Mutating a minibinder against a PadR domain protein

The target is the transcription regulator PadR N-terminal domain-containing protein from Chloroflexota.

Target sequence: MPRHKRGWSIEGGHRREKRRTPLTVALVEPALLFLINKKERHGYALITALKELGITSIHPSVVYRTLRHMEALGWIDSEWDTENVQGPPRKVFKLSEQGKAAHQTWQEELAKAQKSIHILLEPASEK

Starting binder sequence: GNIRVTPLRTEILTLISDEGERAIVELIYVLVEDPENNYAGLYVIVLIKKPGGSNIKEVPLEVDDELSDDEIFDIVDKYWDEV

Predicted structure:
Amino acid sequence: MPRHKRGWSIEGGHRREKRRTPLTVALVEPALLFLINKKERHGYALITALKELGITSIHPSVVYRTLRHMEALGWIDSEWDTENVQGPPRKVFKLSEQGKAAHQTWQEELAKAQKSIHILLEPASEK
Amino acid sequence: GNIRVTPLRTEILTLISDEGERAIVELIYVLVEDPENNYAGLYVIVLIKKPGGSNIKEVPLEVDDELSDDEIFDIVDKYWDEV
């Protein structure tokens, strides 16, 4: 017989709800394409660069899962970094031709989103 | 190369079952990185014990994100009889 499951709850109320806006998550893929298009980077550098773009509160596992998805789509490839003169060589990501096209498509989509966001941020009309 | 392990955060919860049992649950999140191979994995070590008990069940997991409440409940229920 299967074991009867217990109902569990957090004593003393609810855990602080983790807040992660869907917009931040939606920006990870286009941000990675943008960053890799600017220069070849290993994954750790991409995580740091995302934070510098203001895309924060994203766990590194999400970034690497997104990179694996982009690699499966043929948008990026991994290559050994031949310019590392200190320590072991590192794999870096590079855009394929399909990845360059995906980046350009995202640029167009972001431009459309920017117009919508601009409208959303306009002060409410008083008239 | 070098595998890098970085502690990220710890969370401690007290759970109560519908039967009145109490579980002390510690969640230790670590990032494991192998930069040379473009690897990073988020891991959580879930420590489960009874209040005042000395027996601790340790459940290490690779996760995609921090555990939700329901995921924590499922893990605790799965291993509770071992605590």
């Amino acid at each position: 017989m299967p074991r009867h499951k217990r109902g569990w709850s957090i004593e003393g109320g609810h855990r602080r709800e983790k807040r992660r806006t869907p917009l931040t998550v939606a920006l990870v893929e286009p941000a990675l394409l943008f960053l890799i298009n600017k220069k070849e980077r290993h994954g750790y550098a991409l995580i740091t660069a995302l934070k510098e773009l203001g895309i924060t509160s994203i766990h590194p596992s999400v970034v690497y899962r997104t990179l694996r998805h982009m690699e499966a789509l043929g948008w990026i490839d991994s290559e050994w970094d031949t310019e590392n003169v200190q320590g072991p060589p590192r794999k870096v990501f590079k855009l394929s031709e399909q990845g360059k096209a995906a980046h350009q498509t995202w640029q167009e989509e972001l431009a459309k989103a920017q117009k919508s966001i601009h409208i959303l941020l306009e002060p409410a009309s008083e008239k | 190369g070098n595998i890098r392990v970085t502690p990220l955060r710890t969370e401690i919860l007290t759970l109560i079952s519908d039967e009145g049992e109490r579980a002390i649950v510690e969640l230790i999140y670590v990032l494991v990185e192998d930069p040379e191979n473009n690897y990073a994995g988020l891991y959580v070590i879930v420590l489960i014990k009874k209040p005042g008990g000395s027996n601790i069940k340790e459940v290490p997991l690779e996760v995609d994100d921090e555990l939700s409440d329901d995921e924590i409940f499922d893990i605790v229920d799965k291993y509770w009889d071992e605590v």

Every structure and binding outcome described here is a computer prediction, not a measurement.

The first variant, G1H, comes out level with the starting design in the prediction. It puts an imidazole ring on the loop at the binder's N-terminus, where glycine has no side chain. Neither version settles convincingly on the target, so there are no contacts to compare. The starting design remains the baseline, the best design so far and the one from which the next variant is made.

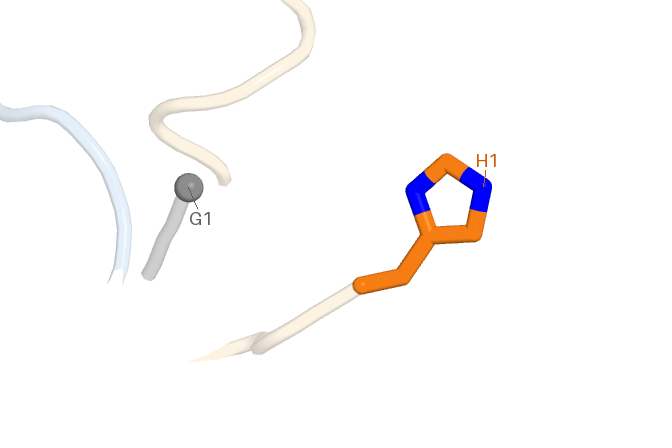
G1H, with the old binder laid onto the new pose and no target residue near enough to draw; close-ups show the old side chain in gray, the new in orange and target residues in blue. Each close-up shows one of several predicted models, with close polar atoms joined by dashes; a bond that most other predictions lack is treated as absent in the text.

With D64E, predicted affinity is essentially unchanged. This binder loop residue keeps its negative charge and gains one methylene of reach. The binder's placement is uncertain with either side chain, and the mutation is dropped.

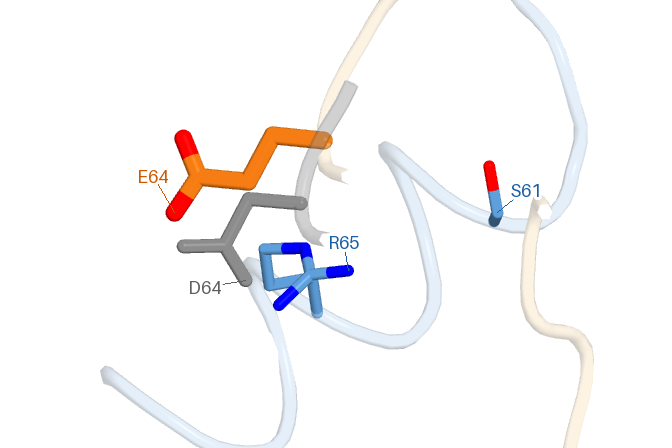
D64E, shown with target Ser61 and Arg65.

L31F/E66K also ties with the baseline in the prediction. A leucine in the binder's second strand becomes aromatic, while a loop residue switches from negative to positive. These are substantial chemical changes, but no dependable binding mode emerges, and neither is kept.

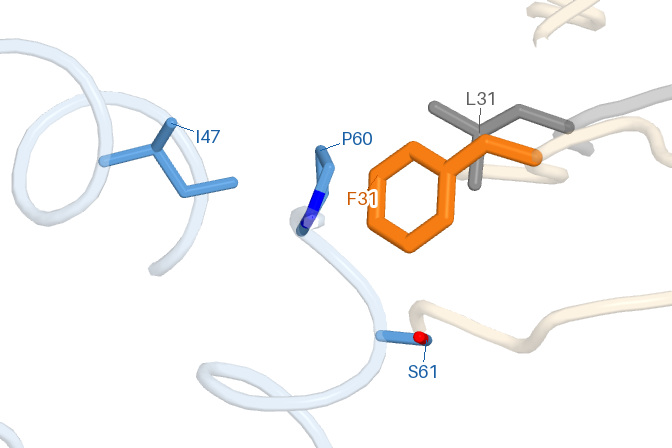
L31F, shown with target Ile47, Pro60 and Ser61.

I16V leaves predicted affinity about where it was. Valine retains the beta-branching that suits this position in the binder's first strand and is only one carbon smaller. The complex is still too uncertain to assign contacts, and Ile16 stays.

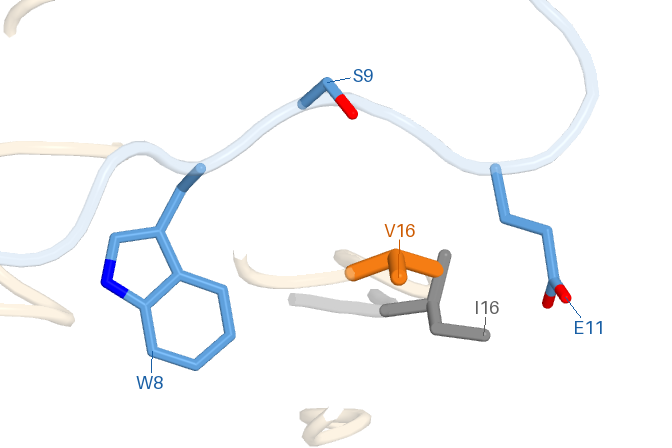
I16V, shown with target Trp8, Ser9 and Glu11.

L27F comes out neither ahead nor behind in the prediction. It trades one hydrophobic side chain in the binder's second strand for a larger, flatter one. Neither residue has an identifiable partner on the target, and the baseline stands.

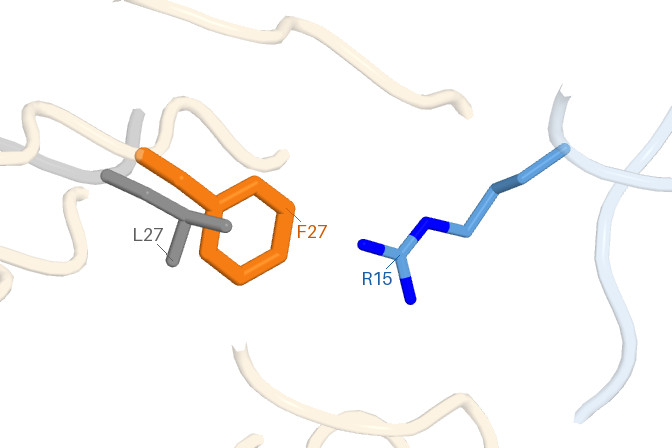
L27F, shown with target Arg15.

Predicted affinity falls with L15Y/D64W. Both mutations introduce bulky aromatic rings, one in the binder's first strand and one in a loop, and the second also removes a negative charge. With no trustworthy arrangement before or after, contacts cannot explain the loss, and neither mutation can be singled out. Both are discarded.

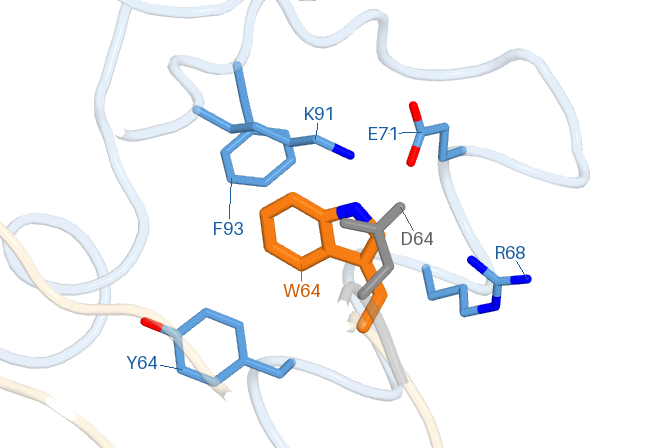
D64W, with the old binder laid onto the new pose, shown with target Tyr64, Arg68, Glu71, Lys91 and Phe93.

D77E, in the binder's helix, finishes about even with the baseline in the prediction. While the original aspartate cannot be placed reliably, the glutamate has definite partners. It rests against target Lys5 and Arg6, forms a salt bridge with Arg6, and hydrogen bonds to that arginine's backbone and to target Trp8. An acid is a natural match for this basic stretch, but plausible contacts do not guarantee a better outcome, and the mutation is not carried forward.

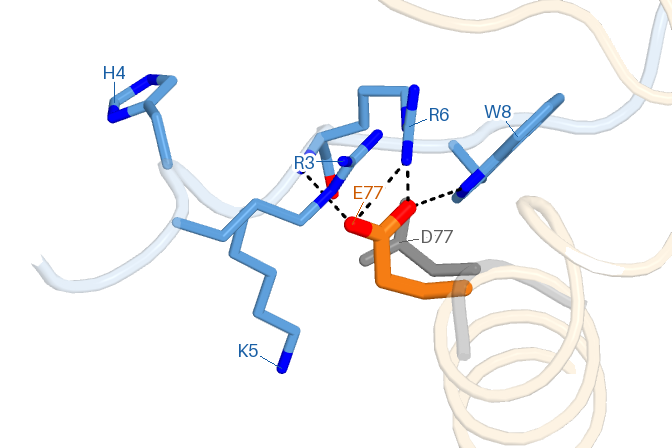
D77E, shown with target Arg3, His4, Lys5, Arg6 and Trp8.

T14Q/E33F makes no appreciable difference to predicted affinity. The binder's first strand gets a longer polar side chain, and its second strand exchanges an acid for an aromatic ring. How the variant would sit on the target is unresolved, and the pair is set aside.

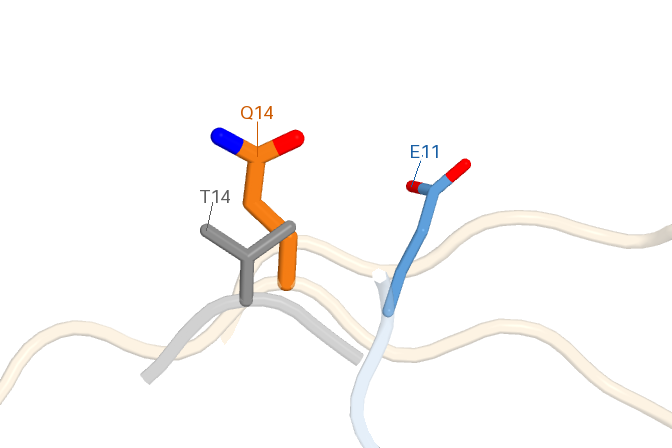
T14Q, shown with target Glu11.

For D77S, predicted affinity holds steady. Serine removes the charge from this position in the binder's helix and leaves a small hydroxyl group. Unlike glutamate at the same site, it yields no well-defined contacts. The baseline keeps Asp77.

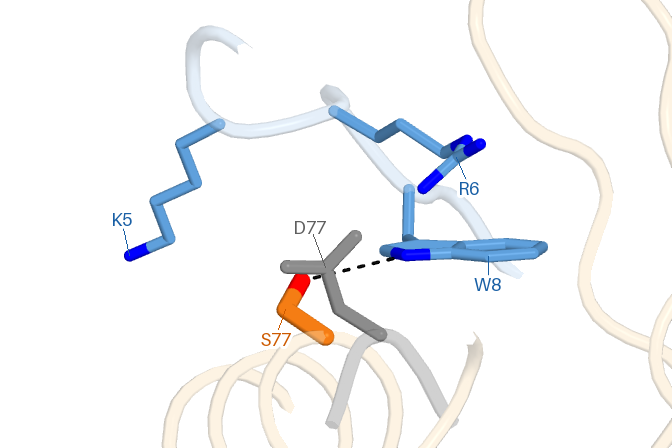
D77S, shown with target Lys5, Arg6 and Trp8.

L31E comes out level in the prediction as well. Replacing a leucine in the binder's second strand with an acid would usually be costly in a tightly packed hydrophobic contact. Here there is no established interface to disrupt, so the tie says little about what the position prefers. Leu31 stays.

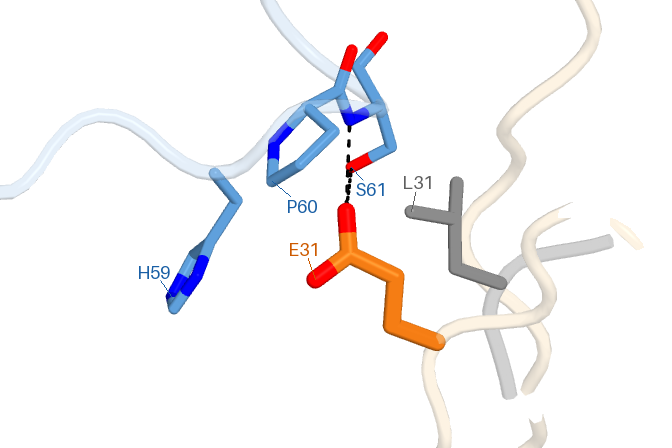
L31E, shown with target His59, Pro60 and Ser61.

Y39W neither raises nor lowers predicted affinity to any clear degree. In the binder's third strand, a phenol ring gives way to a larger indole. The binder still lacks a settled position on the target, and the tyrosine is retained.

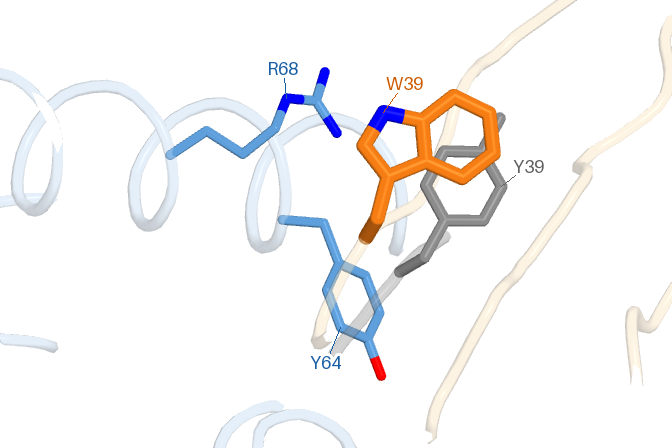
Y39W, shown with target Tyr64 and Arg68.

The prediction puts D81E on a par with the baseline. The mutation lengthens an acidic side chain near the end of the binder's helix. Contacts cannot be assigned to either form, and it is not adopted.

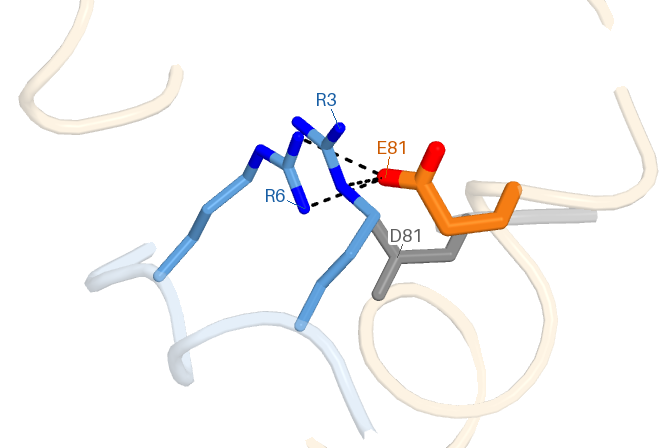
D81E, shown with target Arg3 and Arg6.

I3V comes out far ahead in the prediction. Removing a single carbon from the binder's N-terminal loop turns an uncertain placement into a defined complex. Yet Val3 itself only grazes target Pro88, which does not account for so large a gain. The effect may be indirect, perhaps through the way the adjoining strand lies against the target. This variant becomes the baseline.

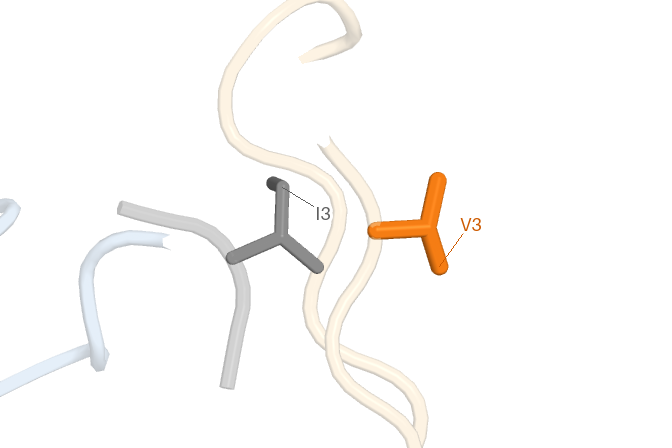
I3V, with the old binder laid onto the new pose and no target residue close enough to draw.

Predicted affinity rises with R4H/A40D. In the binder's first strand, Arg4 hydrogen bonds to the backbone of target Gln86 and Pro88 and lies against Pro88 and Arg90, which brings two positive charges close together. His4 gives up the bond to Gln86, keeps the other contacts and adds a hydrogen bond to Arg90. Because histidine is mostly neutral, it should also ease the repulsion.

In the binder's third strand, Ala40 simply touches target Lys91. Asp40 preserves that contact, adds a salt bridge to the lysine and makes a backbone hydrogen bond with target Arg68, although binder Asp64 loses its salt bridge to Arg68. Both mutations make the binder less positive opposite a basic surface, a plausible reason for the gain, but their shares cannot be separated. Both join Val3 in the baseline.

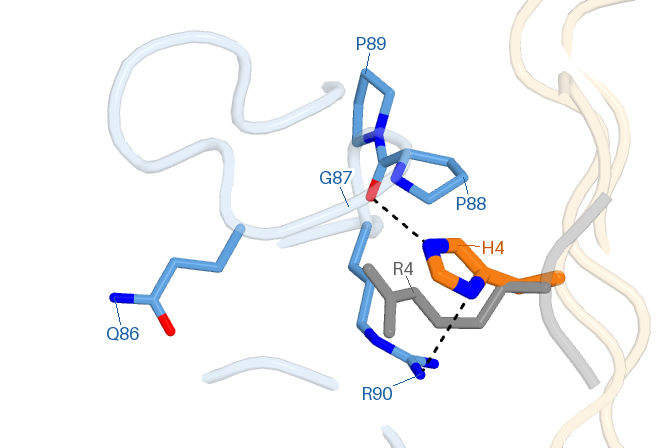
R4H, shown with target Gln86, Gly87, Pro88, Pro89 and Arg90.

L42A/K78R comes out behind in the prediction. Leu42, in the binder's third strand, sits against target Pro60 and Ser61, whereas the shorter alanine reaches only Ser61. In the binder's helix, residue 78 merely brushes target Arg3, whether it is lysine or arginine.

The interface also shifts elsewhere. Binder Arg9 loses contact with target His59, binder Asp65 its hydrogen bond to target Ser61, and binder Glu66 its salt bridge with target Arg20. In exchange, binder Glu19 forms a salt bridge with target Arg6, and binder Ile16 and Asp64 meet target Glu11 and Arg65, respectively. Losing the hydrophobic contact with Pro60 is a reasonable explanation for the decline, though L42A is not tested alone. Neither mutation is kept.

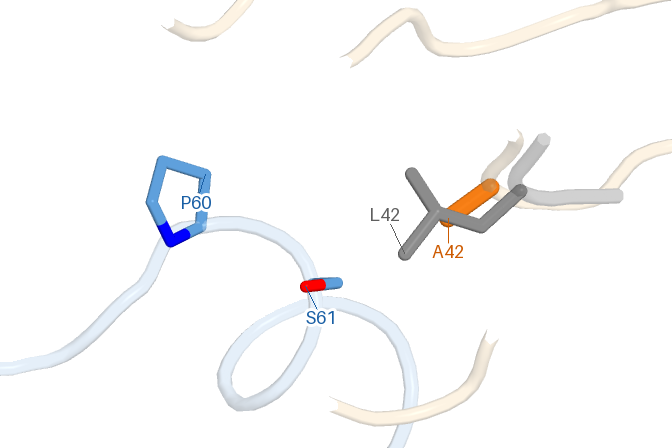
L42A, shown with target Pro60 and Ser61.

With P35A, predicted affinity rises. This binder loop residue nestles against target Trp80 and Pro89 both before and after, so its own contacts do not explain the improvement. The new interaction is elsewhere, a backbone hydrogen bond between binder Asp77 and target Arg3. Proline restricts the backbone, and alanine may let the loop relax and the binder seat itself a little differently. Ala35 enters the baseline.

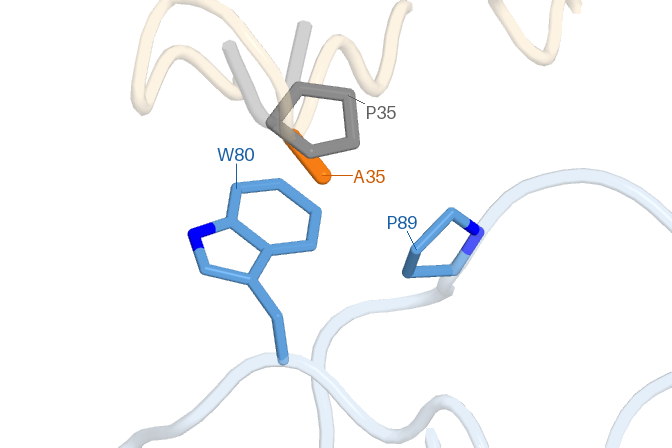
P35A, shown with target Trp80 and Pro89.

D77L falls behind that baseline in the prediction. From the binder's helix, Asp77 forms salt bridges with target Arg3 and Arg6 and lies against Lys5 and Trp8. It also hydrogen bonds to Trp8 and the Arg6 backbone, besides making its backbone bond with Arg3. Leucine is similar in shape but has no charge or polar side-chain atoms, and it is left merely resting on Arg6.

Binder Glu19 also loses its hydrogen bond to target His4, and binder Asp81 its salt bridge with target Arg6, while binder Leu15 gains contact with target Ser9. The carboxylate therefore seems to help organize the target's basic N-terminal stretch. D77S removes the same charge without a predicted penalty, but it does so in the starting design, which has no settled interface to lose. Asp77 stays.

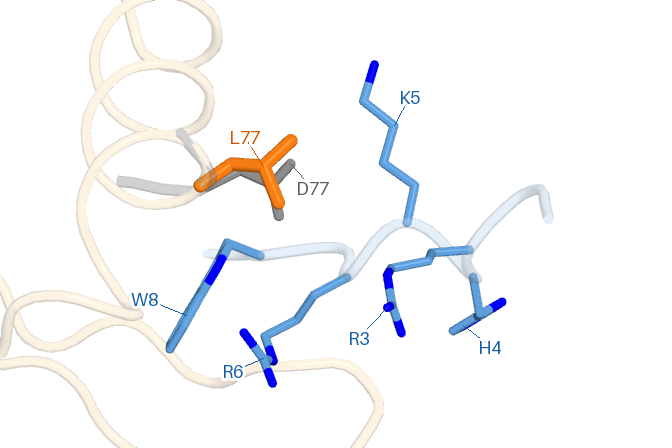
D77L, shown with target Arg3, His4, Lys5, Arg6 and Trp8.

H4R/S17N, with both mutations in the binder's first strand, leaves predicted affinity about the same. Restoring arginine recovers the hydrogen bond to the backbone of target Gln86, but replaces the hydrogen bond to target Arg90 with a close approach of like charges. Binder Ser17 touches target Arg6 and Trp8, while Asn17 touches only Trp8.

Elsewhere, binder Thr6 and Leu8 gain contact with target Tyr44, and binder Arg22 comes to lie against target Glu11. Hydrogen bonds are lost from binder Thr6 to target Arg90 and from binder Glu19 to target His4, as is the packing of binder Asp18 against target Gly7. These gains and losses may roughly cancel. The tie cautions against crediting histidine alone for the gain from R4H/A40D, but with S17N present it does not isolate Asp40 either. The baseline is unchanged.

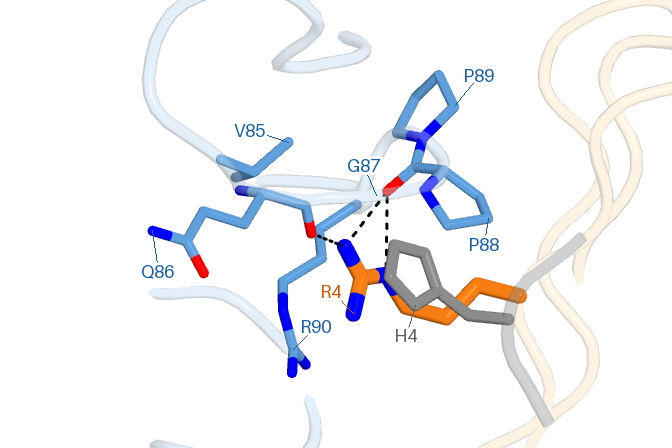
H4R, shown with target Val85, Gln86, Gly87, Pro88, Pro89 and Arg90.

The best design overall carries I3V/R4H/P35A/A40D. It comes out far ahead of the start in the prediction, and its interface is modelled with confidence.

Final binder sequence: GNVHVTPLRTEILTLISDEGERAIVELIYVLVEDAENNYDGLYVIVLIKKPGGSNIKEVPLEVDDELSDDEIFDIVDKYWDEV

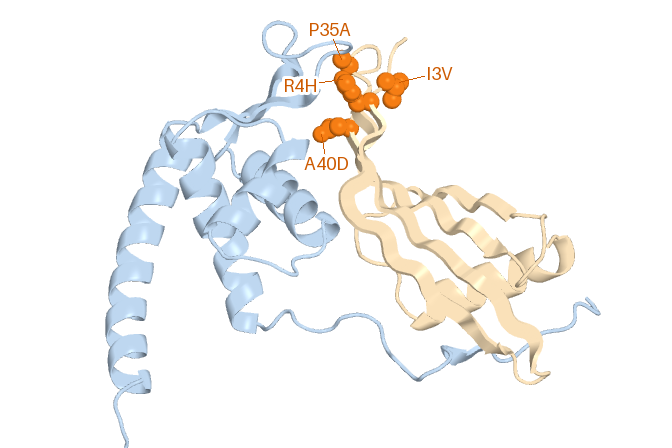
The whole final complex, with the target in pale blue, the binder in pale orange and the side chains that differ from the start as orange spheres.

The predictions favor a binder that pairs a strand with the target's N-terminal segment. Binder Thr14, Ile16 and Asp18 make backbone-to-backbone hydrogen bonds with target Glu11, Ser9 and Gly7, respectively. Around this pairing, binder Leu15, Ala23, Phe73, Val76 and Trp80 supply nonpolar surface for target Trp8, with Leu15 and Phe73 also covering target Ile10. These roles come from the final model and are not tested individually in the docked design.

They also favor acidic side chains opposite the target's many basic ones. The clearest case is binder Asp77, facing target Arg3 and Arg6, with binder Glu21 and Asp81 also engaging Arg6. Binder Asp40 pairs with target Lys91, binder Glu33 with target Arg90, binder Asp65 with target Arg65, and binder Glu66 and Asp69 with target Arg16. At binder position 4, the modelled fit calls for a side chain that can lie along target Pro88 and hydrogen bond to its backbone. Histidine does so without crowding target Arg90 with positive charge, although arginine is tolerated alongside S17N.

Among the binder's nonpolar positions, the predictions prefer valine to isoleucine at 3 and alanine to proline at 35, for reasons the direct contacts leave open, and they retain a leucine at 42 that reaches target Pro60. The changes they argue against are replacing the acid at 77 with leucine, shortening Leu42 to alanine together with K78R, and introducing the bulky aromatic pair L15Y/D64W.